Biochemist: A glutamate on one strand of our target, a PH domain-containing protein from Euteleostomi, sits in a nest of modelled hydrogen bonds from a nanobody's CDR2 loop.

The target sequence is: LNNHTGVEGTLIKKSQQKRRTSPCNYKERLFVLDTQDLTYSEQRPGKKPSQKGCIELSRIKCVEIVCSEAPIPCSNKYPFQVVHDNCYLYIFAPDNDCRQRWVRKNKYV

The starting nanobody is: QVQLVESGGGMVQPGGSLRLSCAASGFPFESYFMSWVRRAPGKGPEWVSTISPFGSASYYADSVKGRFTISRDNAKNTLYLQMNSLKPEDTALYYCARDDNRLDDPVTFGYWGQGTQVTVSS

In silico complex, binder last:
Amino acid sequence: LNNHTGVEGTLIKKSQQKRRTSPCNYKERLFVLDTQDLTYSEQRPGKKPSQKGCIELSRIKCVEIVCSEAPIPCSNKYPFQVVHDNCYLYIFAPDNDCRQRWVRKNKYV
Amino acid sequence: QVQLVESGGGMVQPGGSLRLSCAASGFPFESYFMSWVRRAPGKGPEWVSTISPFGSASYYADSVKGRFTISRDNAKNTLYLQMNSLKPEDTALYYCARDDNRLDDPVTFGYWGQGTQVTVSS
Repeated sequence: LNNHTGVEGTLIKKSQQKRRTSPCNYKERLFVLDTQDLTYSEQRPGKKPSQKGCIELSRIKCVEIVCSEAPIPCSNKYPFQVVHDNCYLYIFAPDNDCRQRWVRKNKYV
Repeated sequence: QVQLVESGGGMVQPGGSLRLSCAASGFPFESYFMSWVRRAPGKGPEWVSTISPFGSASYYADSVKGRFTISRDNAKNTLYLQMNSLKPEDTALYYCARDDNRLDDPVTFGYWGQGTQVTVSS
């Protein structure tokens, strides 16, 4: 029985730095959490959305709120992270209620 | 067994409106992006519109933006396309498609319906 309710929304994802001196890139993505996967997609004008990543829920170790000590150079100011496969996915929500909703939904997986 | 059954097509004059429906069964409808794809006479498939699983985001080809509205009713497992301000170039067979992997290529949809014909004639 599926005990997980789906959620979706546009959030900002921090891209992986290629070098320590490179600027971090912040990318807007549509995130979809369903019963099996967390997926995120690029949205382009006039085009079908293009999936950029997919994380099986079974590979997520935790989802947690994180603090930032520096100004966040994007419009979404409420960071949280998804820990998966010994990696971190850094995501920024537009408000705290949205952030809490995503963190709570992932906790009941 | 996945089934997609389109309806609501017909003949209409330029400037007219039609509403297409697609009844879905055999899969968890609310878990998938759903798309409309059309095929004009003598042409290959053209992506028209896509809607996210819970309906919060909708996407349109430039040729239909502002005239067409995609929507879904997950309680009824039904996808819709409201088509307004129809033009002769909108004449096509319209298919409901399940987007299994959300690729840019409209021919990568895993399941398609039989299609419903829309004819816009002056």

What surrounds that glutamate, and how are the candidates judged?

Structural biologist: It is target E8, numbering sequentially along each chain rather than by an antibody scheme. Nearby, CDR1 and CDR2 cover the target's strand residues L30 and V32, while CDR3 and framework W47 meet a target loop carrying K48. The structures are computed, and every effect on binding comes from a calculation rather than a measurement.

Biochemist: Take N101L in CDR3, where the asparagine only grazes target Q51. What happens?

Structural biologist: It is predicted to strengthen binding and becomes the best design so far. The leucine rests against target P49 and Q51 and forms a backbone-to-backbone hydrogen bond with Q51. This closer fit to the strand probably outweighs the loss of binder F33's contact with target P49 and binder Y59's hydrogen bond to target Q43.

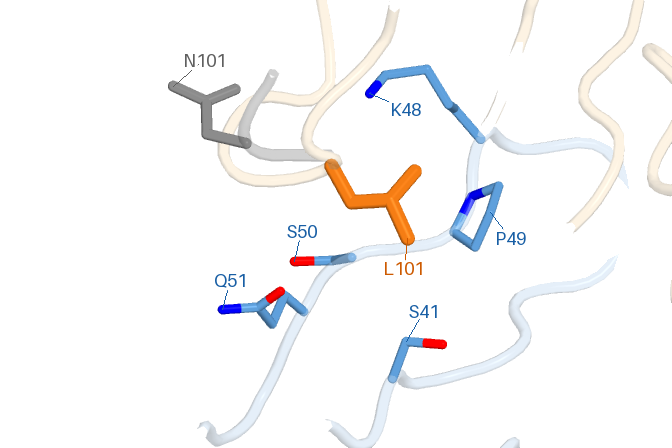
N101L near target S41, K48, P49, S50 and Q51, with the old binder laid onto the new pose, the old side chain gray, the new one orange and target residues blue. Here and below, any dashes link polar atoms that lie close in one sampled model; a bond that most other predictions lack is treated as absent in the text.

Biochemist: On that background, what about L103S? This CDR3 leucine brushes target K48.

Structural biologist: The candidate is expected to be a stronger binder, so N101L/L103S is carried forward. S103 gains a hydrogen bond to K48 involving the backbone, and binder Y59 recovers its bond to target Q43. A small polar residue may settle beside the lysine more easily than leucine does.

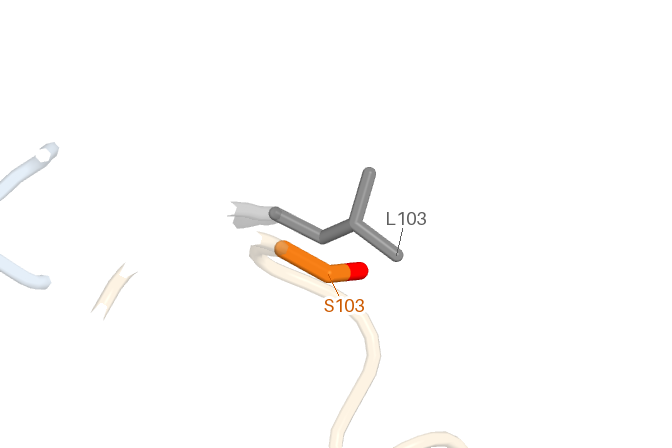
L103S, with no target residue near enough to be drawn.

Biochemist: Binder S35, in CDR1, also lies at the fringe of target K48. How does S35P fare?

Structural biologist: It is predicted to be severely damaging. Proline makes no lasting target contact. Binder F33 regains target P49, but binder D99 and L101 lose their packing against target K48 and S50, respectively. Proline restricts the backbone and lacks an amide hydrogen, so it may distort the support beneath CDR3.

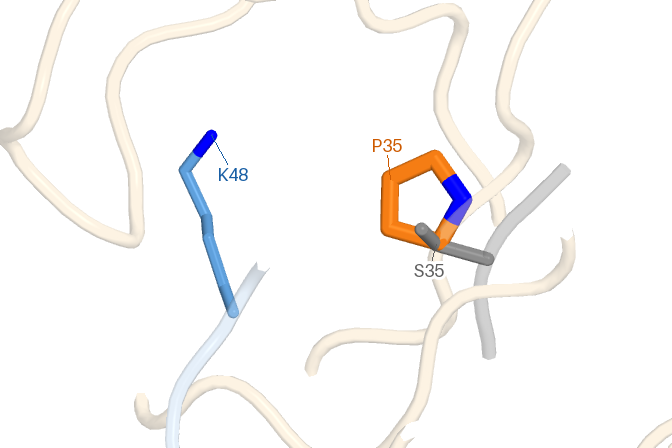
S35P beside target K48.

Biochemist: D104I replaces a CDR3 aspartate that forms a salt bridge with target R44. What follows?

Structural biologist: It is predicted to be tolerated, with no real gain, so the aspartate stays. Isoleucine only skims target K48, and binder D99 stops packing against that lysine. The R44 bridge seems dispensable, perhaps because water competes for both charges.

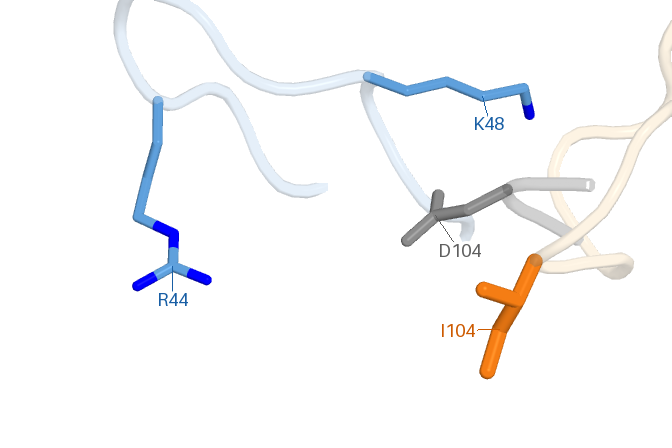
D104I with target R44 and K48.

Biochemist: And R102Y, in the same loop? The arginine hardly reaches target Q51.

Structural biologist: That is expected to be a much weaker binder. Tyrosine makes equally little contact with Q51, and neighbouring binder L101 comes away from target S50. The arginine may help shape CDR3, but the contacts do not explain so large an effect.

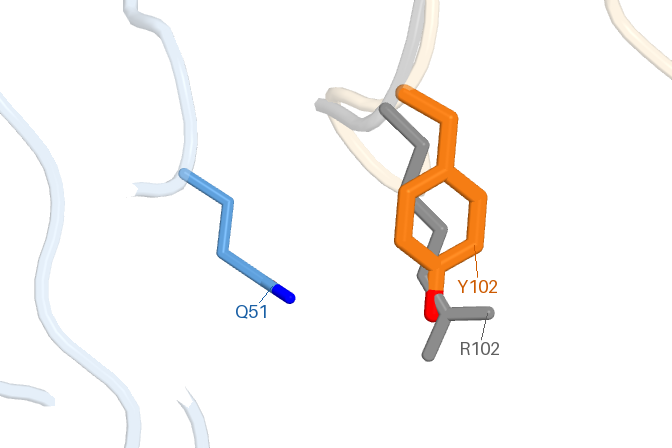
R102Y beside target Q51.

Biochemist: Binder L101 lies along target P49, S50 and Q51, with its backbone bond to Q51. What does L101V do?

Structural biologist: It is predicted to weaken binding greatly. Valine keeps no stable hold on the target, although binder F33 regains P49. Being hydrophobic is evidently insufficient: valine is shorter and branches next to the backbone, so it probably cannot match leucine's reach.

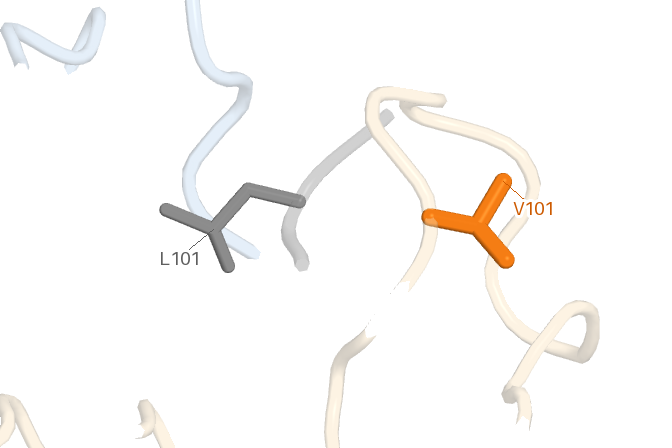
L101V, with the old binder laid onto the new pose and no target residue close enough to draw.

Biochemist: In CDR2, P53 sits against target V32. How does P53I compare?

Structural biologist: This substitution is predicted to be damaging, even though isoleucine still meets V32 and adds a backbone hydrogen bond to target E8. The contacts do not account for that. Possibly proline's rigidity holds the loop in a useful shape.

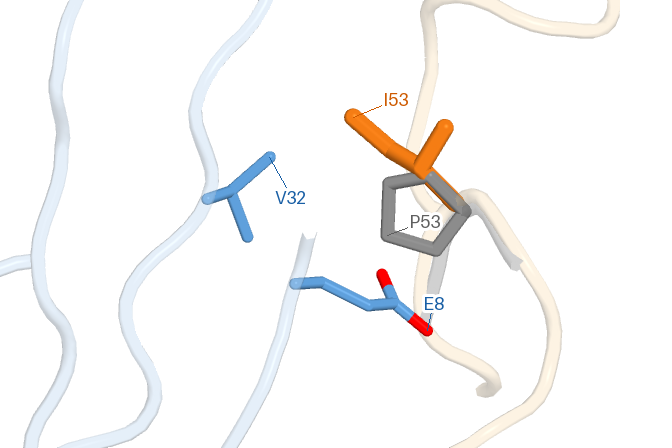
P53I with target E8 and V32.

Biochemist: Binder G55 takes part in a backbone hydrogen bond with target E8. What about G55W?

Structural biologist: A far weaker binder is expected, and the prediction cannot place it reliably on the target. Glycine permits tight turns and takes little room, so tryptophan may either strain the loop or crowd the target strand.

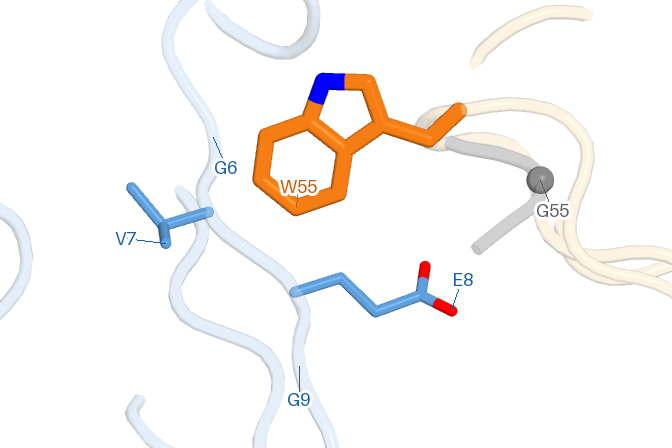
G55W near target G6, V7, E8 and G9.

Biochemist: Back at binder S35, with its marginal contact to target K48, what does S35N give?

Structural biologist: It is predicted to weaken binding, though less than proline there. Asparagine stays just as marginal to K48, so the contacts offer no explanation. Taken together, the two substitutions suggest that small serine suits the nanobody's own structure here.

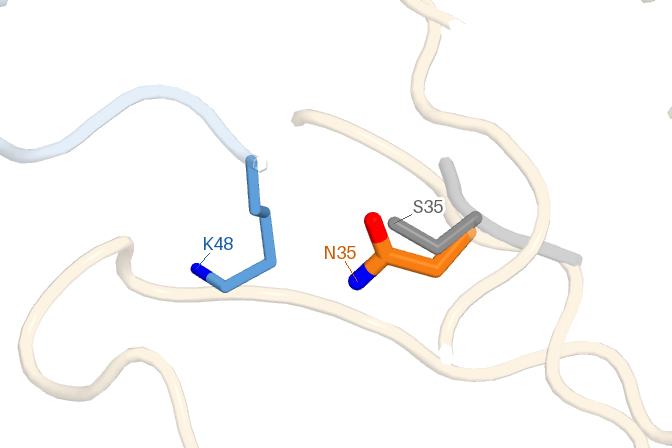
S35N beside target K48.

Biochemist: S31 in CDR1 has no consistent contact with the target. What happens with S31R?

Structural biologist: It is predicted to be advantageous, making S31R/N101L/L103S the best design so far. Arginine lies against target D34 and Q36 and forms salt bridges with D34 and D37. Its length and positive charge apparently extend the interface to an acidic patch beyond serine's reach.

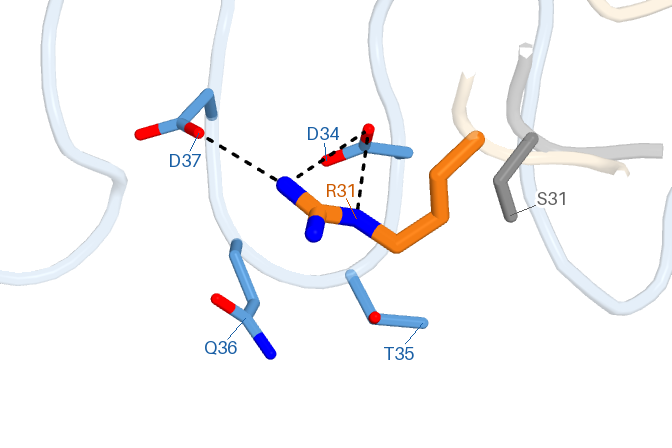
S31R with target D34, T35, Q36 and D37.

Biochemist: Binder S52 hydrogen bonds to target E8 from CDR2. How does S52H do?

Structural biologist: It is predicted to be highly damaging, and no dependable binding arrangement emerges. Histidine can donate a hydrogen bond too, but its ring is probably too large for the space where the serine hydroxyl meets the glutamate.

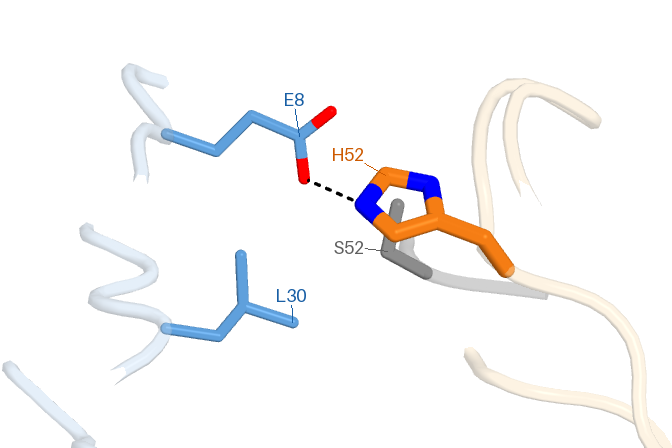
S52H near target E8 and L30.

Biochemist: What about R31E, given that the binder's arginine touches target Q36 and pairs with D34 and D37?

Structural biologist: This candidate is expected to be a weaker binder. Glutamate still touches D34, but the salt bridges disappear and negative charge now sits beside negative charge. Lost attraction and added repulsion probably both contribute.

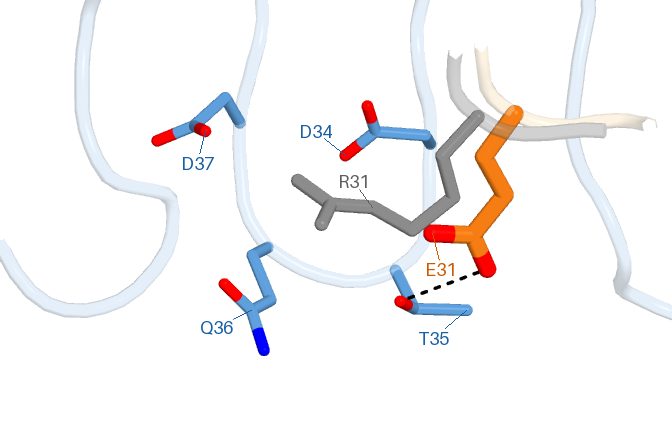
R31E with target D34, T35, Q36 and D37.

Biochemist: And R31K, replacing that same bridging arginine with lysine?

Structural biologist: That too is predicted to weaken binding. Lysine only brushes target D34 and Q36, without the salt bridges. Positive charge alone therefore seems insufficient, and arginine's broad guanidinium group may span the aspartates in a way that lysine's amine cannot.

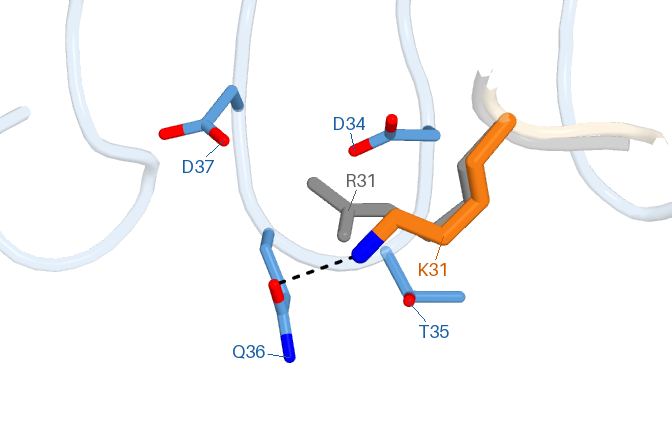
R31K with target D34, T35, Q36 and D37.

Biochemist: F33 in CDR1 covers target L30 and V32. What is the effect of F33N?

Structural biologist: It is predicted to be damaging. Asparagine has no persistent target contact, presumably because it is too short and polar to cover the hydrophobic strand surface that the phenyl ring shields from water.

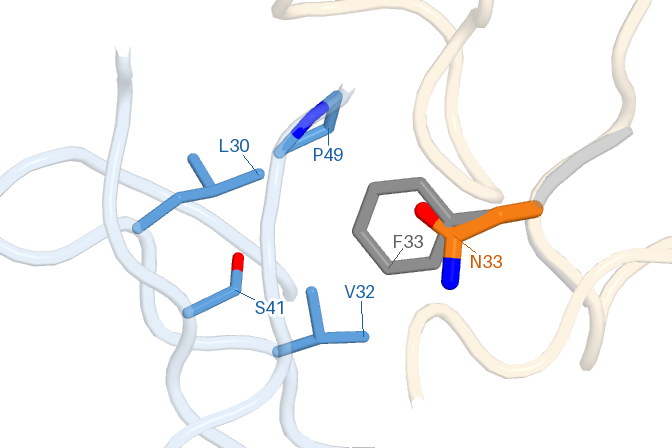
F33N near target L30, V32, S41 and P49.

Biochemist: D99 in CDR3 nestles against target K48 and forms a salt bridge with it. How does D99E fare?

Structural biologist: It is predicted to weaken binding sharply. Glutamate keeps both the packing and the bridge, but binder S103 loses its hydrogen bond to K48. The extra methylene may shift the lysine or the loop, although the contacts only partly explain a drop this large.

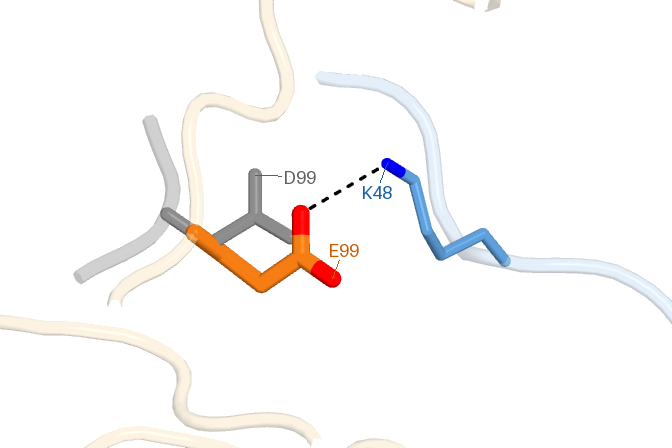
D99E beside target K48.

Biochemist: What if that aspartate, paired with target K48, is replaced through D99Q?

Structural biologist: Again a much weaker binder is expected. Glutamine touches K48 but cannot form a salt bridge, and binder D104 trades its bridge with target R44 for a hydrogen bond to target S50. Since glutamate also does poorly, aspartate's short length probably matters, and the role of charge cannot be separated out.

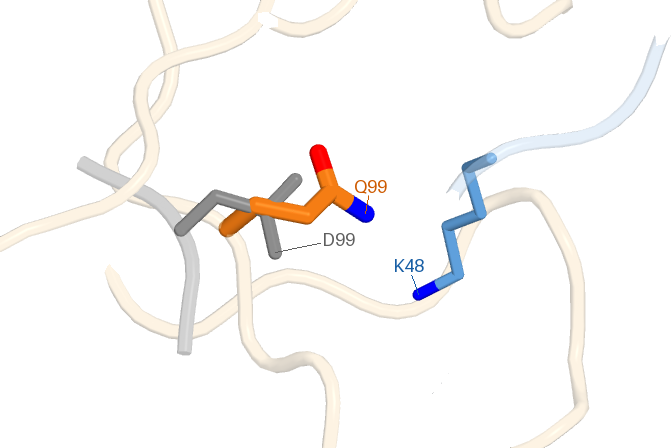
D99Q beside target K48.

Biochemist: T50 in CDR2 leans on target P49. What does T50E bring?

Structural biologist: It is predicted to be very damaging, leaving no trustworthy pose from which to read contacts. Although target K48 is nearby, the substitution probably forces a longer, charged side chain into a snug space against the nonpolar proline ring.

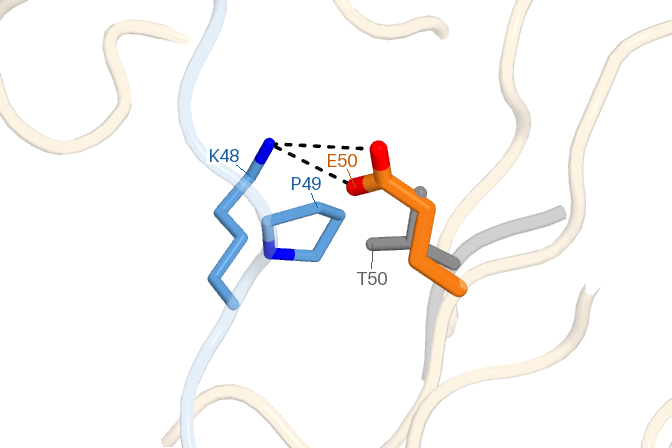
T50E with target K48 and P49.

Biochemist: Y59 in CDR2 lies against target Q43 and P49 and hydrogen bonds to Q43. What about Y59F?

Structural biologist: It is predicted to be tolerated, about level with the best design so far, and tyrosine is retained. Phenylalanine loses the hydrogen bond but still meets Q43 and P49, and also touches target L30. The ring seems to matter more than its hydroxyl.

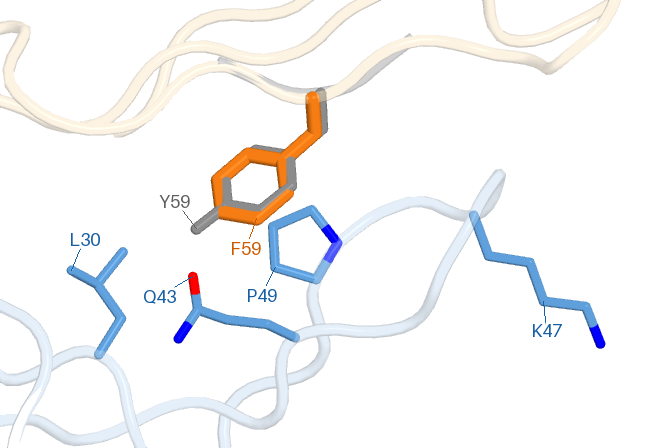
Y59F near target L30, Q43, K47 and P49.

Biochemist: Which design comes out best overall?

Structural biologist: S31R/N101L/L103S, which is expected to be a far stronger binder than the start, although confidence in its predicted interface is only moderate.

Its sequence is: QVQLVESGGGMVQPGGSLRLSCAASGFPFERYFMSWVRRAPGKGPEWVSTISPFGSASYYADSVKGRFTISRDNAKNTLYLQMNSLKPEDTALYYCARDDLRSDDPVTFGYWGQGTQVTVSS

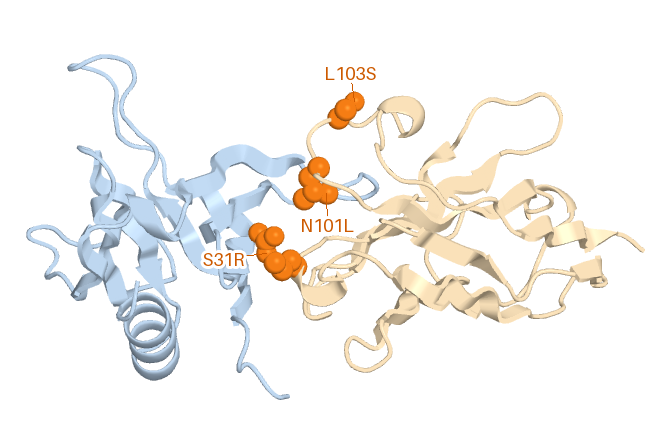
The whole final complex, with the target pale blue, the binder pale orange and the side chains that differ from the start as orange spheres.

Biochemist: So what does this target want from a binder?

Structural biologist: The predictions favor a compact CDR2 around target E8, with serine at binder position 52, proline at 53 and glycine at 55. Binder F54 and S56 also engage E8, and W47 meets the target's K48 loop, but those positions are untested. The target's hydrophobic L30 and V32 suit phenylalanine at binder 33, and its acidic D34 and D37 suit arginine at 31 over lysine or glutamate.

Along target K48 to Q51, the favored binder residues are a short aspartate at 99, leucine at 101, a small serine at 103, threonine at 50 and an aromatic ring at 59. The hydroxyl of binder Y59 and the salt bridge from D104 appear optional.

The predictions argue against bulk at binder 52 or 55, a long acidic side chain at 50, lengthening 99 or shortening 101 to valine. They also favor keeping binder S35 and R102, which scarcely meet the target but may hold the loops in position.